# Changing a nanobody against a Burkholderia GNAT family N-acetyltransferase

The target, a GNAT family N-acetyltransferase from Burkholderia: MLGEIIRRMSLLRRHHGAAVSYSEPFGGDAVFVITAFGGMYGGELGRISFQPFKPTDSCFVTDLIVSPEYRRQGIAINLLKRALLHSGCTMLVPVDIVEDAIRFWSHLAIKGDLSVRLGLTQSEMWAIQYALRPVDRQENA

The starting binder, a nanobody (VHH): QVQLQESGGGLVQPGGSLRLSCAASGSAISDYHVGWYRQPPGKQREWVATIVPDGRTAYADSVKGRFAISRDNAKNTVYLQMNDLKPEDTAVYYCNAWGGGVNSWGQGTQVTVSS

Modelled complex:
């Protein structure tokens, strides 16, 4: 009974507003956000915050959130792919991975469909960004 | 693609020095960003240093001033010179080369700093 009701609601969601849409990247000053929308009322399903850094071919991921009800529907992977596309980088570098996300990121790194480099803190990201900033951005301008 | 082999690890006393090598084959190492990472016993892998194709470098605060990353294109090798070693530098050290869709890791070399 409950399983059929849940299945019917899931099927209705797929036909009515189940399609997931993604915002264009929003932001500036090297910090961008992409939001996933969908579900019954077209609400936010997840978002990614990221900082492209071309000098190391790295898309730093500073936040990745997907609503619990919509997990395992590929939303996180799609957000990551879109961040990579916008960044023009080929490497995902999550920063300050929280404990309950370690399994997700570790599995992604092992699977190898996306290039991932783990083990970076926010202070280390800043050290890389400072030391390797583009040369033509010197302070005398 | 590019295959990496680390060497140069070993047992050293505090204050000592070691030079790690990351020898590359299959591609020119100068085409890649190259980093050294380390995994201390019972801890997560952590970043140590990076060299980018144009030769610039970056270091983690814990090693700045003691470690130096360098590249020898003729030998297709990246080095990590480690000076003034401390017990907390004890770890398996890995090199990683990446760029243009490539992401390669070596197998690691053990560094143990103990009296």
């Amino acid at each position: 009974m409950l399983g059929e009701i849940i299945r019917r609601m899931s099927l209705l969601r797929r036909h009515h507003g189940a399609a997931v849409s993604y915002s264009e990247p929003f932001g500036g000053d090297a910090v961008f956000v992409i939001t996933a929308f969908g579900g019954m009322y077209g609400g936010e399903l997840g978002r990614i915050s990221f900082q492209p850094f071309k000098p190391t071919d790295s898309c730093f991921v500073t936040d990745l959130i997907v609503s619990p009800e919509y997990r395992r529907q590929g939303i996180a992977i799609n957000l990551l792919k879109r961040a990579l596309l916008h960044s023009g980088c080929t490497m995902l570098v999550p920063v300050d991975i929280v404990e309950d996300a370690i399994r997700f990121w570790s599995h992604l790194a092992i699977k190898g469909d996306l290039s991932v480099r783990l083990g970076l803190t926010q202070s280390e990201m800043w050290a890389i960004q400072y030391a390797l900033r583009p040369v033509d951005r010197q302070e005398n301008a | 693609q590019v295959q990496l082999q680390e060497s140069g690890g070993g047992l050293v006393q505090p204050g000592g020095s070691l030079r790690l090598s990351c020898a590359a084959s299959g591609s020119a190492i100068s085409d890649y960003h190259v980093g050294w990472y380390r995994q201390p016993p019972g801890k997560q892998r952590e970043w140590v240093a990076t060299i980018v194709p144009d030769g610039r470098t970056a270091y983690a605060d814990s090693v700045k001033g003691r470690f130096a990353i360098s590249r020898d294109n003729a030998k297709n090798t990246v080095y990590l010179q480690m000076n003034d070693l401390k017990p907390e530098d004890t770890a398996v050290y890995y090199c990683n080369a990446w760029g243009g869709g490539v992401n390669s890791w070596g197998q690691g070399t053990q560094v143990t700093v103990s009296s």

The site spans three neighbouring areas of the target. The loop at P55 to D57 meets the binder's CDR1 and CDR3. Target M91 and R117 meet CDR3, with framework Y37 and W105 also lying against R117. A helix bearing target E124, I128 and L132 faces the binder's CDR2 and framework W47.

Residues are numbered sequentially along each chain, not by an antibody scheme. Every structure here is a computer model, and every effect on binding is predicted from those models rather than measured. Each mutant is made from, and compared with, the baseline, meaning the best design so far.

## N103G

How does the N103G mutant stack up against the baseline on binding?

Prediction: Behind it. Binder N103, in CDR3, rests against target M91. Glycine removes that side chain, and the mutant has no reliably modelled binding position. The lost contact, a floppier loop or both may be responsible.

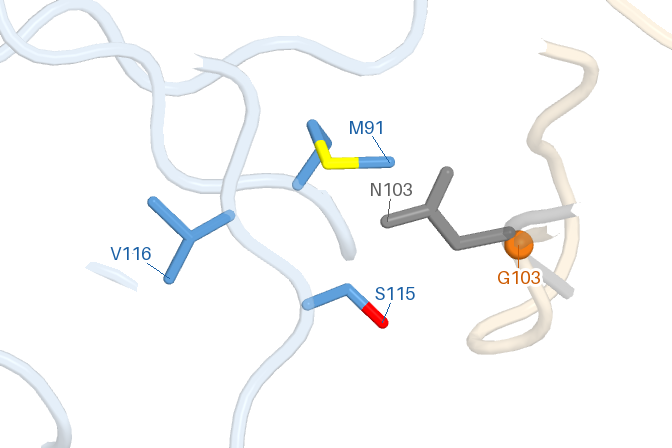
N103G near target M91, S115 and V116, with the old side chain in gray, the new residue in orange and the target's residues in blue. The close-ups each come from a single predicted structure, whose polar contacts are dashed; the text follows the consensus of the predictions, so the two can differ.

## G101T

Does G101T improve recognition of the target?

Prediction: No, recognition is about the same. Binder G101, in CDR3, only grazes target T90, and threonine makes no lasting contact. The backbone of neighbouring G100 gains a hydrogen bond to T90, apparently to little effect. The change is not kept.

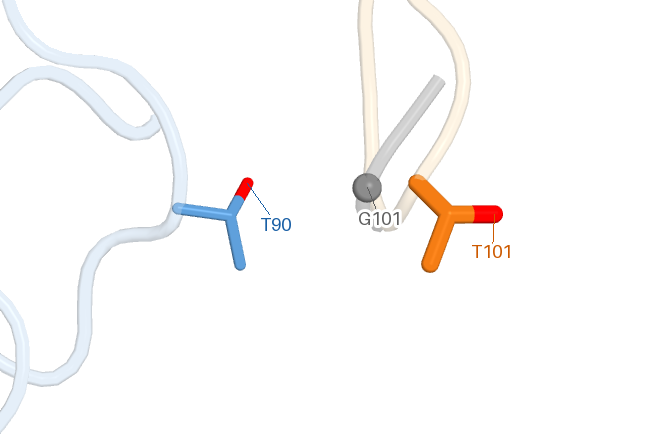
G101T beside target T90.

## R56N

Does binding rise after R56N?

Prediction: No, it falls sharply. Binder R56, in CDR2, lies against target L132 and hydrogen-bonds to the backbone of L132 and R133, where the helix ends. With asparagine, the complex cannot be modelled with confidence. Asparagine can donate hydrogen bonds but is probably too short to make these.

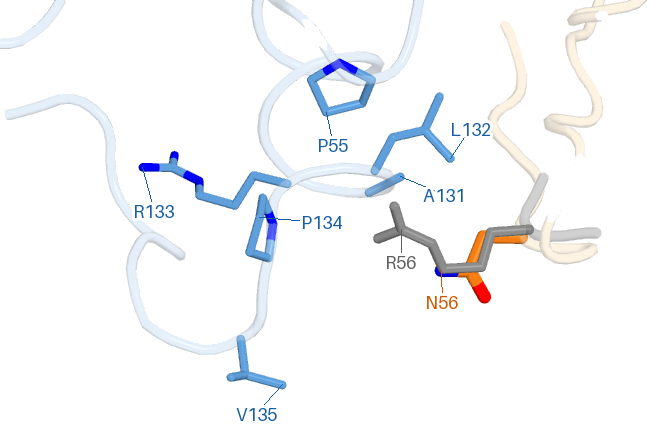
R56N near target L132 and R133.

## A58K

Does binding survive A58K intact?

Prediction: No, it weakens greatly. The methyl group of binder A58, in CDR2, nestles against target I128 and L132. The lysine mutant finds no dependable fit, plausibly because a long, charged side chain suits this close hydrophobic contact poorly.

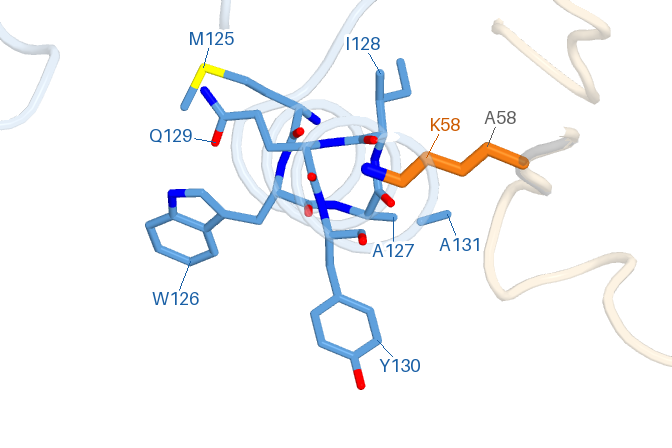
A58K, overlaid on the baseline's pose, near target A127, I128 and A131.

## R56Q

In which direction does R56Q shift affinity for the target?

Prediction: Downward; affinity likely drops a long way. The binder's placement becomes uncertain. Glutamine reaches farther than asparagine, yet still lacks the length and positive charge that arginine brings to the backbone of target L132 and R133.

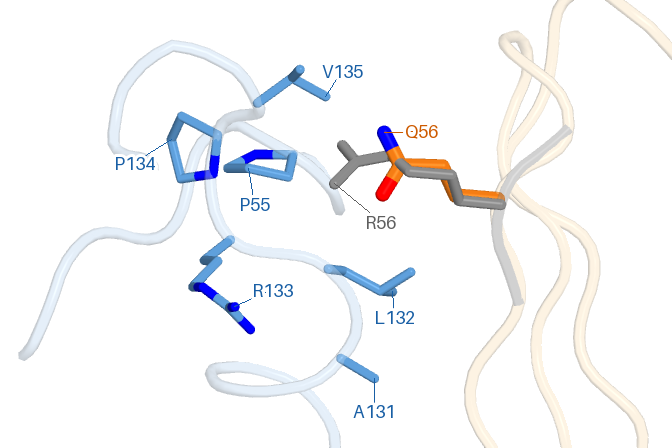
R56Q, overlaid on the baseline's pose, near target L132 and R133.

## W98T

Would W98T be worth keeping for binding?

Prediction: No, binding declines steeply. Binder W98, in CDR3, presses against target M91 and R117 and hydrogen-bonds to the backbone of T56, linking two areas of the site. No trustworthy complex emerges with threonine, which is presumably too small to span them as the indole ring does.

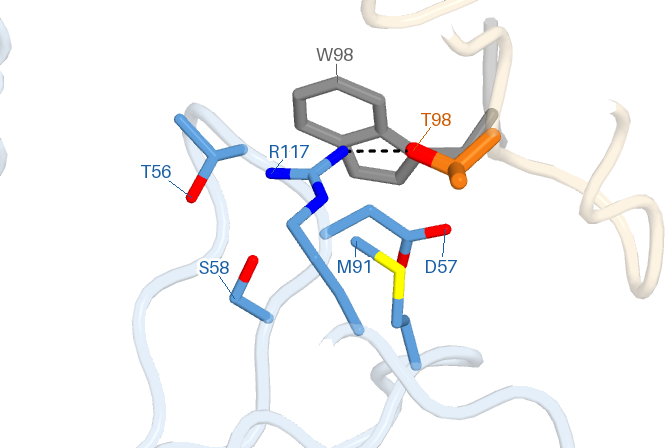
W98T among target T56, M91 and R117.

## R56I

Where does the R56I mutant stand against the baseline on binding?

Prediction: Far behind it. Isoleucine could in principle suit target L132, but its side chain cannot form arginine's hydrogen bonds. The mutant has no clear docking position, suggesting that hydrophobic contact alone is not enough here.

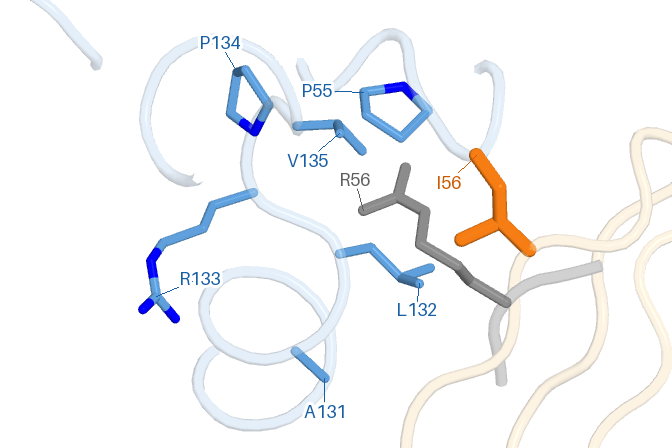
R56I near target L132 and R133.

## R56L

Does R56L confer better recognition of the target?

Prediction: No, recognition worsens greatly. Leucine branches farther from the backbone than isoleucine, but the modelled complex is again unreliable. Neither can replace arginine's polar contacts with target L132 and R133, a likely common cause.

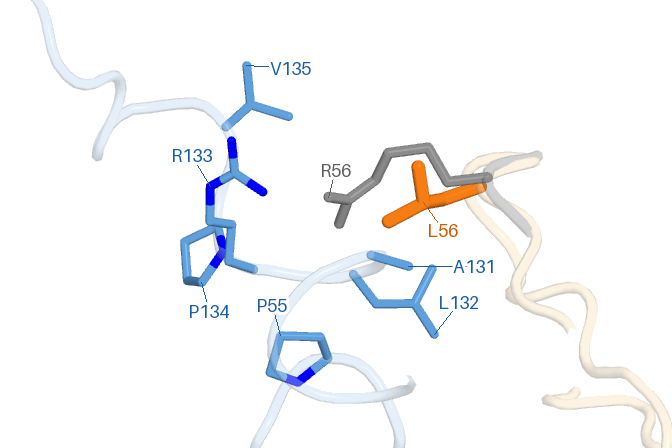
R56L, overlaid on the baseline's pose, near target L132 and R133.

## G101E

Does binding rise after G101E?

Prediction: Yes, it rises, and G101E joins the baseline. Glycine's glancing contact with target T90 gives way to a glutamate with no stable partner, while the backbone of binder G100 gains a hydrogen bond to T90. G101T gains that same bond without benefit, so the contacts do not explain the improvement. A longer-range effect of the negative charge is one possibility.

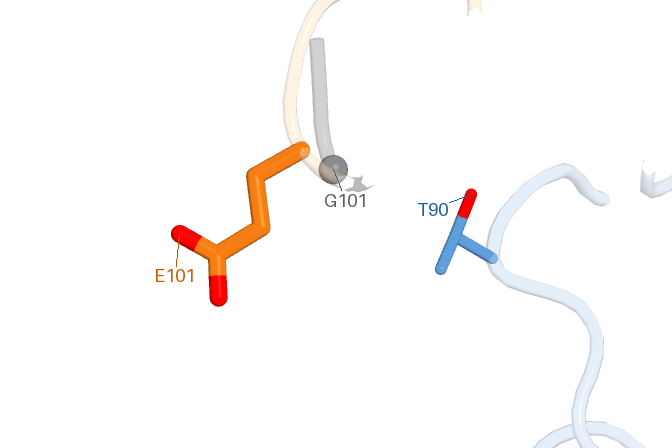
G101E beside target T90.

## A58W

Does binding come through A58W intact?

Prediction: No, it weakens severely. In this baseline, binder A58 sits against target L132. Tryptophan leaves the binder without a convincing placement. It is hydrophobic, so its bulk is the likelier problem, and size may count against lysine too.

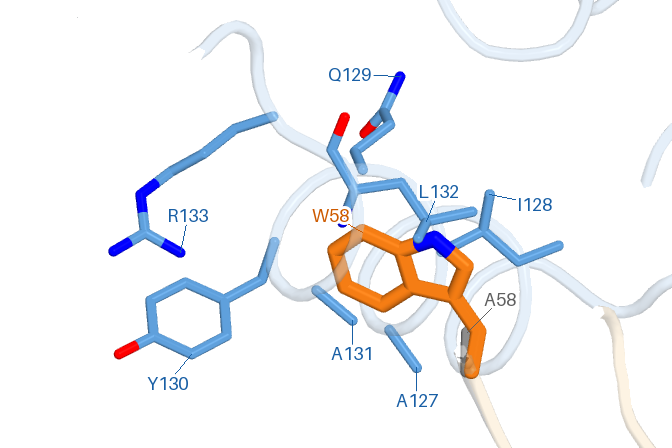
A58W, overlaid on the baseline's pose, near target I128, A131 and L132.

## N103Y

Which way does N103Y move affinity?

Prediction: Downward; a large drop is expected. Binder N103 touches target M91, whereas the tyrosine mutant yields no well-defined complex. The aromatic ring may be harder to accommodate than a compact amide.

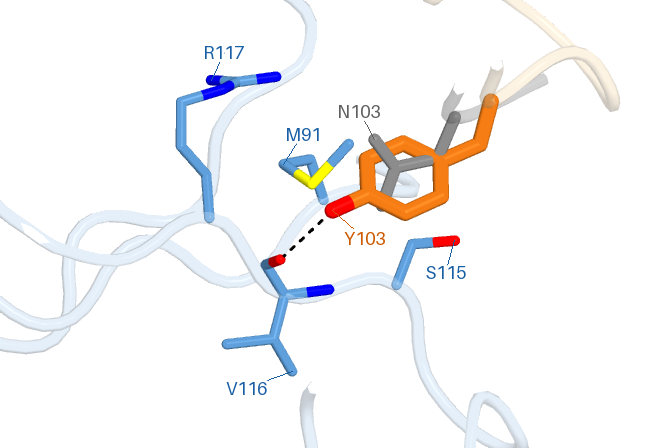
N103Y near target M91, S115, V116 and R117.

## A58G

If A58G were adopted, would it be worth keeping?

Prediction: No, binding declines sharply. Glycine removes the methyl group that meets target L132, and the binding position becomes doubtful. It may also loosen the binder's backbone. With larger and smaller residues both faring badly, alanine appears closely matched to the space.

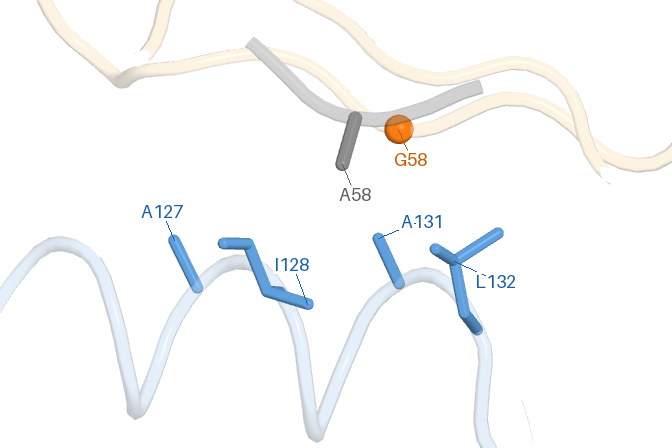
A58G near target I128 and L132.

## P53K

How does the P53K mutant compare with the baseline on binding?

Prediction: Ahead of it, so the baseline becomes G101E/P53K. Binder P53, in CDR2, has no consistent target contact, while lysine just brushes target D57. Two hydrogen bonds disappear, from binder H33 to the backbone of target P55 and from the backbone of binder G100 to D57. Attraction between lysine and aspartate, or relief from proline's rigidity, may outweigh these losses, but the contacts alone do not settle it.

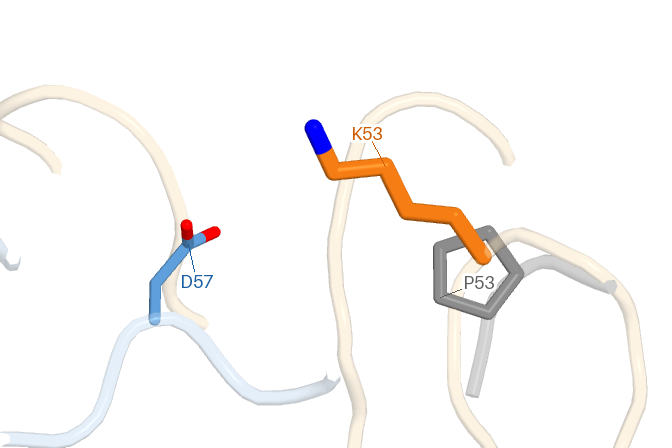
P53K beside target D57.

## N103Y on G101E/P53K

Does N103Y improve recognition on this baseline?

Prediction: No, recognition is again much worse. Binder N103 now hydrogen-bonds to the backbone of target V116 as well as touching M91. Tyrosine keeps both interactions and adds contact with target S115, but across the interface binder V52 parts from target L132. The ring may shift the whole nanobody, so extra local contact need not mean a better fit.

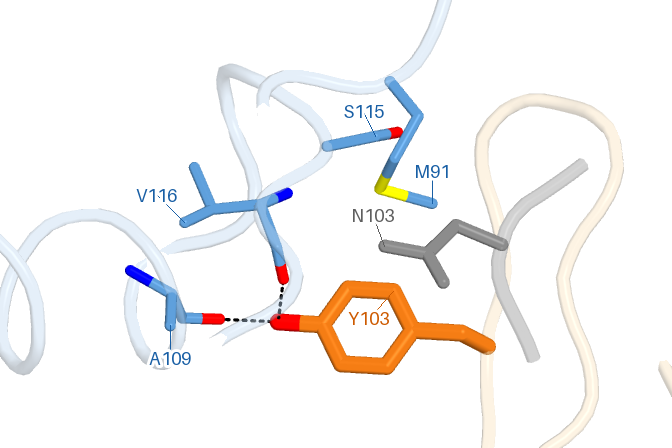
N103Y near target M91, S115 and V116.

## R56P

Does binding increase after R56P?

Prediction: No, it falls a long way. Proline cannot supply arginine's hydrogen bonds to target L132 and R133, and its ring may distort CDR2. As with every other replacement tried here, no credible binding arrangement emerges.

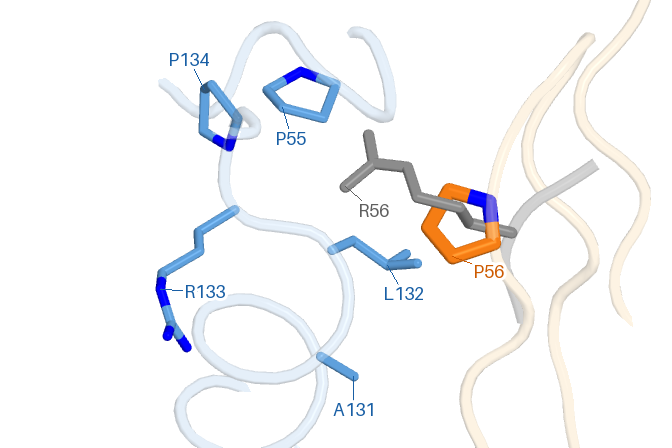
R56P, overlaid on the baseline's pose, near target L132 and R133.

## T50D

Does binding survive T50D intact?

Prediction: Yes, and it improves, so T50D is kept. Binder T50, in CDR2, makes only marginal contact with target L132. Aspartate instead forms a salt bridge with target R117, and binder Y37 gains contact with target L120. The likely benefit is a countercharge for an arginine already flanked by the binder's aromatic rings.

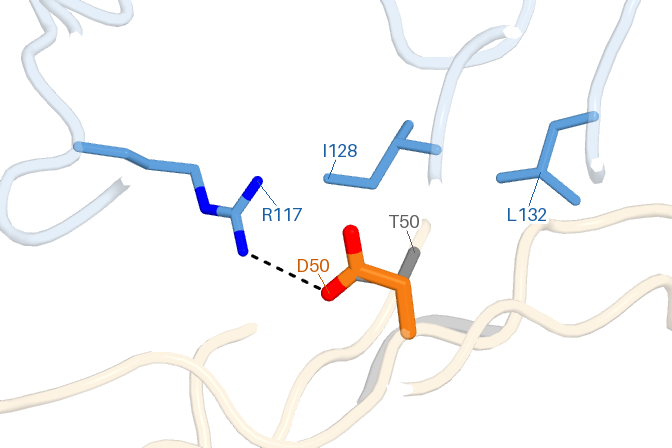
T50D near target R117, I128 and L132.

## T50D/P53K/G101E and what the target wants

The best design overall carries T50D/P53K/G101E. It is predicted to bind far better than the starting nanobody, and its interface is modelled with confidence.

Its sequence: QVQLQESGGGLVQPGGSLRLSCAASGSAISDYHVGWYRQPPGKQREWVADIVKDGRTAYADSVKGRFAISRDNAKNTVYLQMNDLKPEDTAVYYCNAWGGEVNSWGQGTQVTVSS

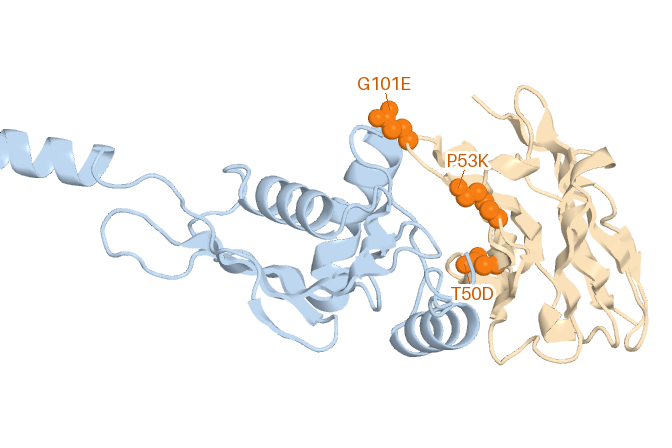
The whole final complex, with the target in pale blue, the binder in pale orange and the T50D/P53K/G101E side chains as orange spheres.

The predictions favor surrounding target R117 with aromatic and polar partners. In the final model, binder D50 supplies the negative charge, Y37 and N96 supply hydrogen bonds, and the large ring of W98 links R117 to target M91 and T56.

Along the target's helix, they favor arginine at binder position 56 to reach the backbone of L132 and R133, and alanine at 58 to fit against I128 and L132. Binder W47 and V52 add hydrophobic contact, though no mutant tests them. Near target M91 and V116, the compact, polar binder N103 is preferred. At the margins, lysine at binder position 53 and glutamate at 101 are favored, for less certain reasons.

The predictions argue against trading away binder R56, shrinking W98, or making A58 or N103 either bulkier or smaller. All the predicted gains come from placing charged residues where the original ones make little or no contact with the target.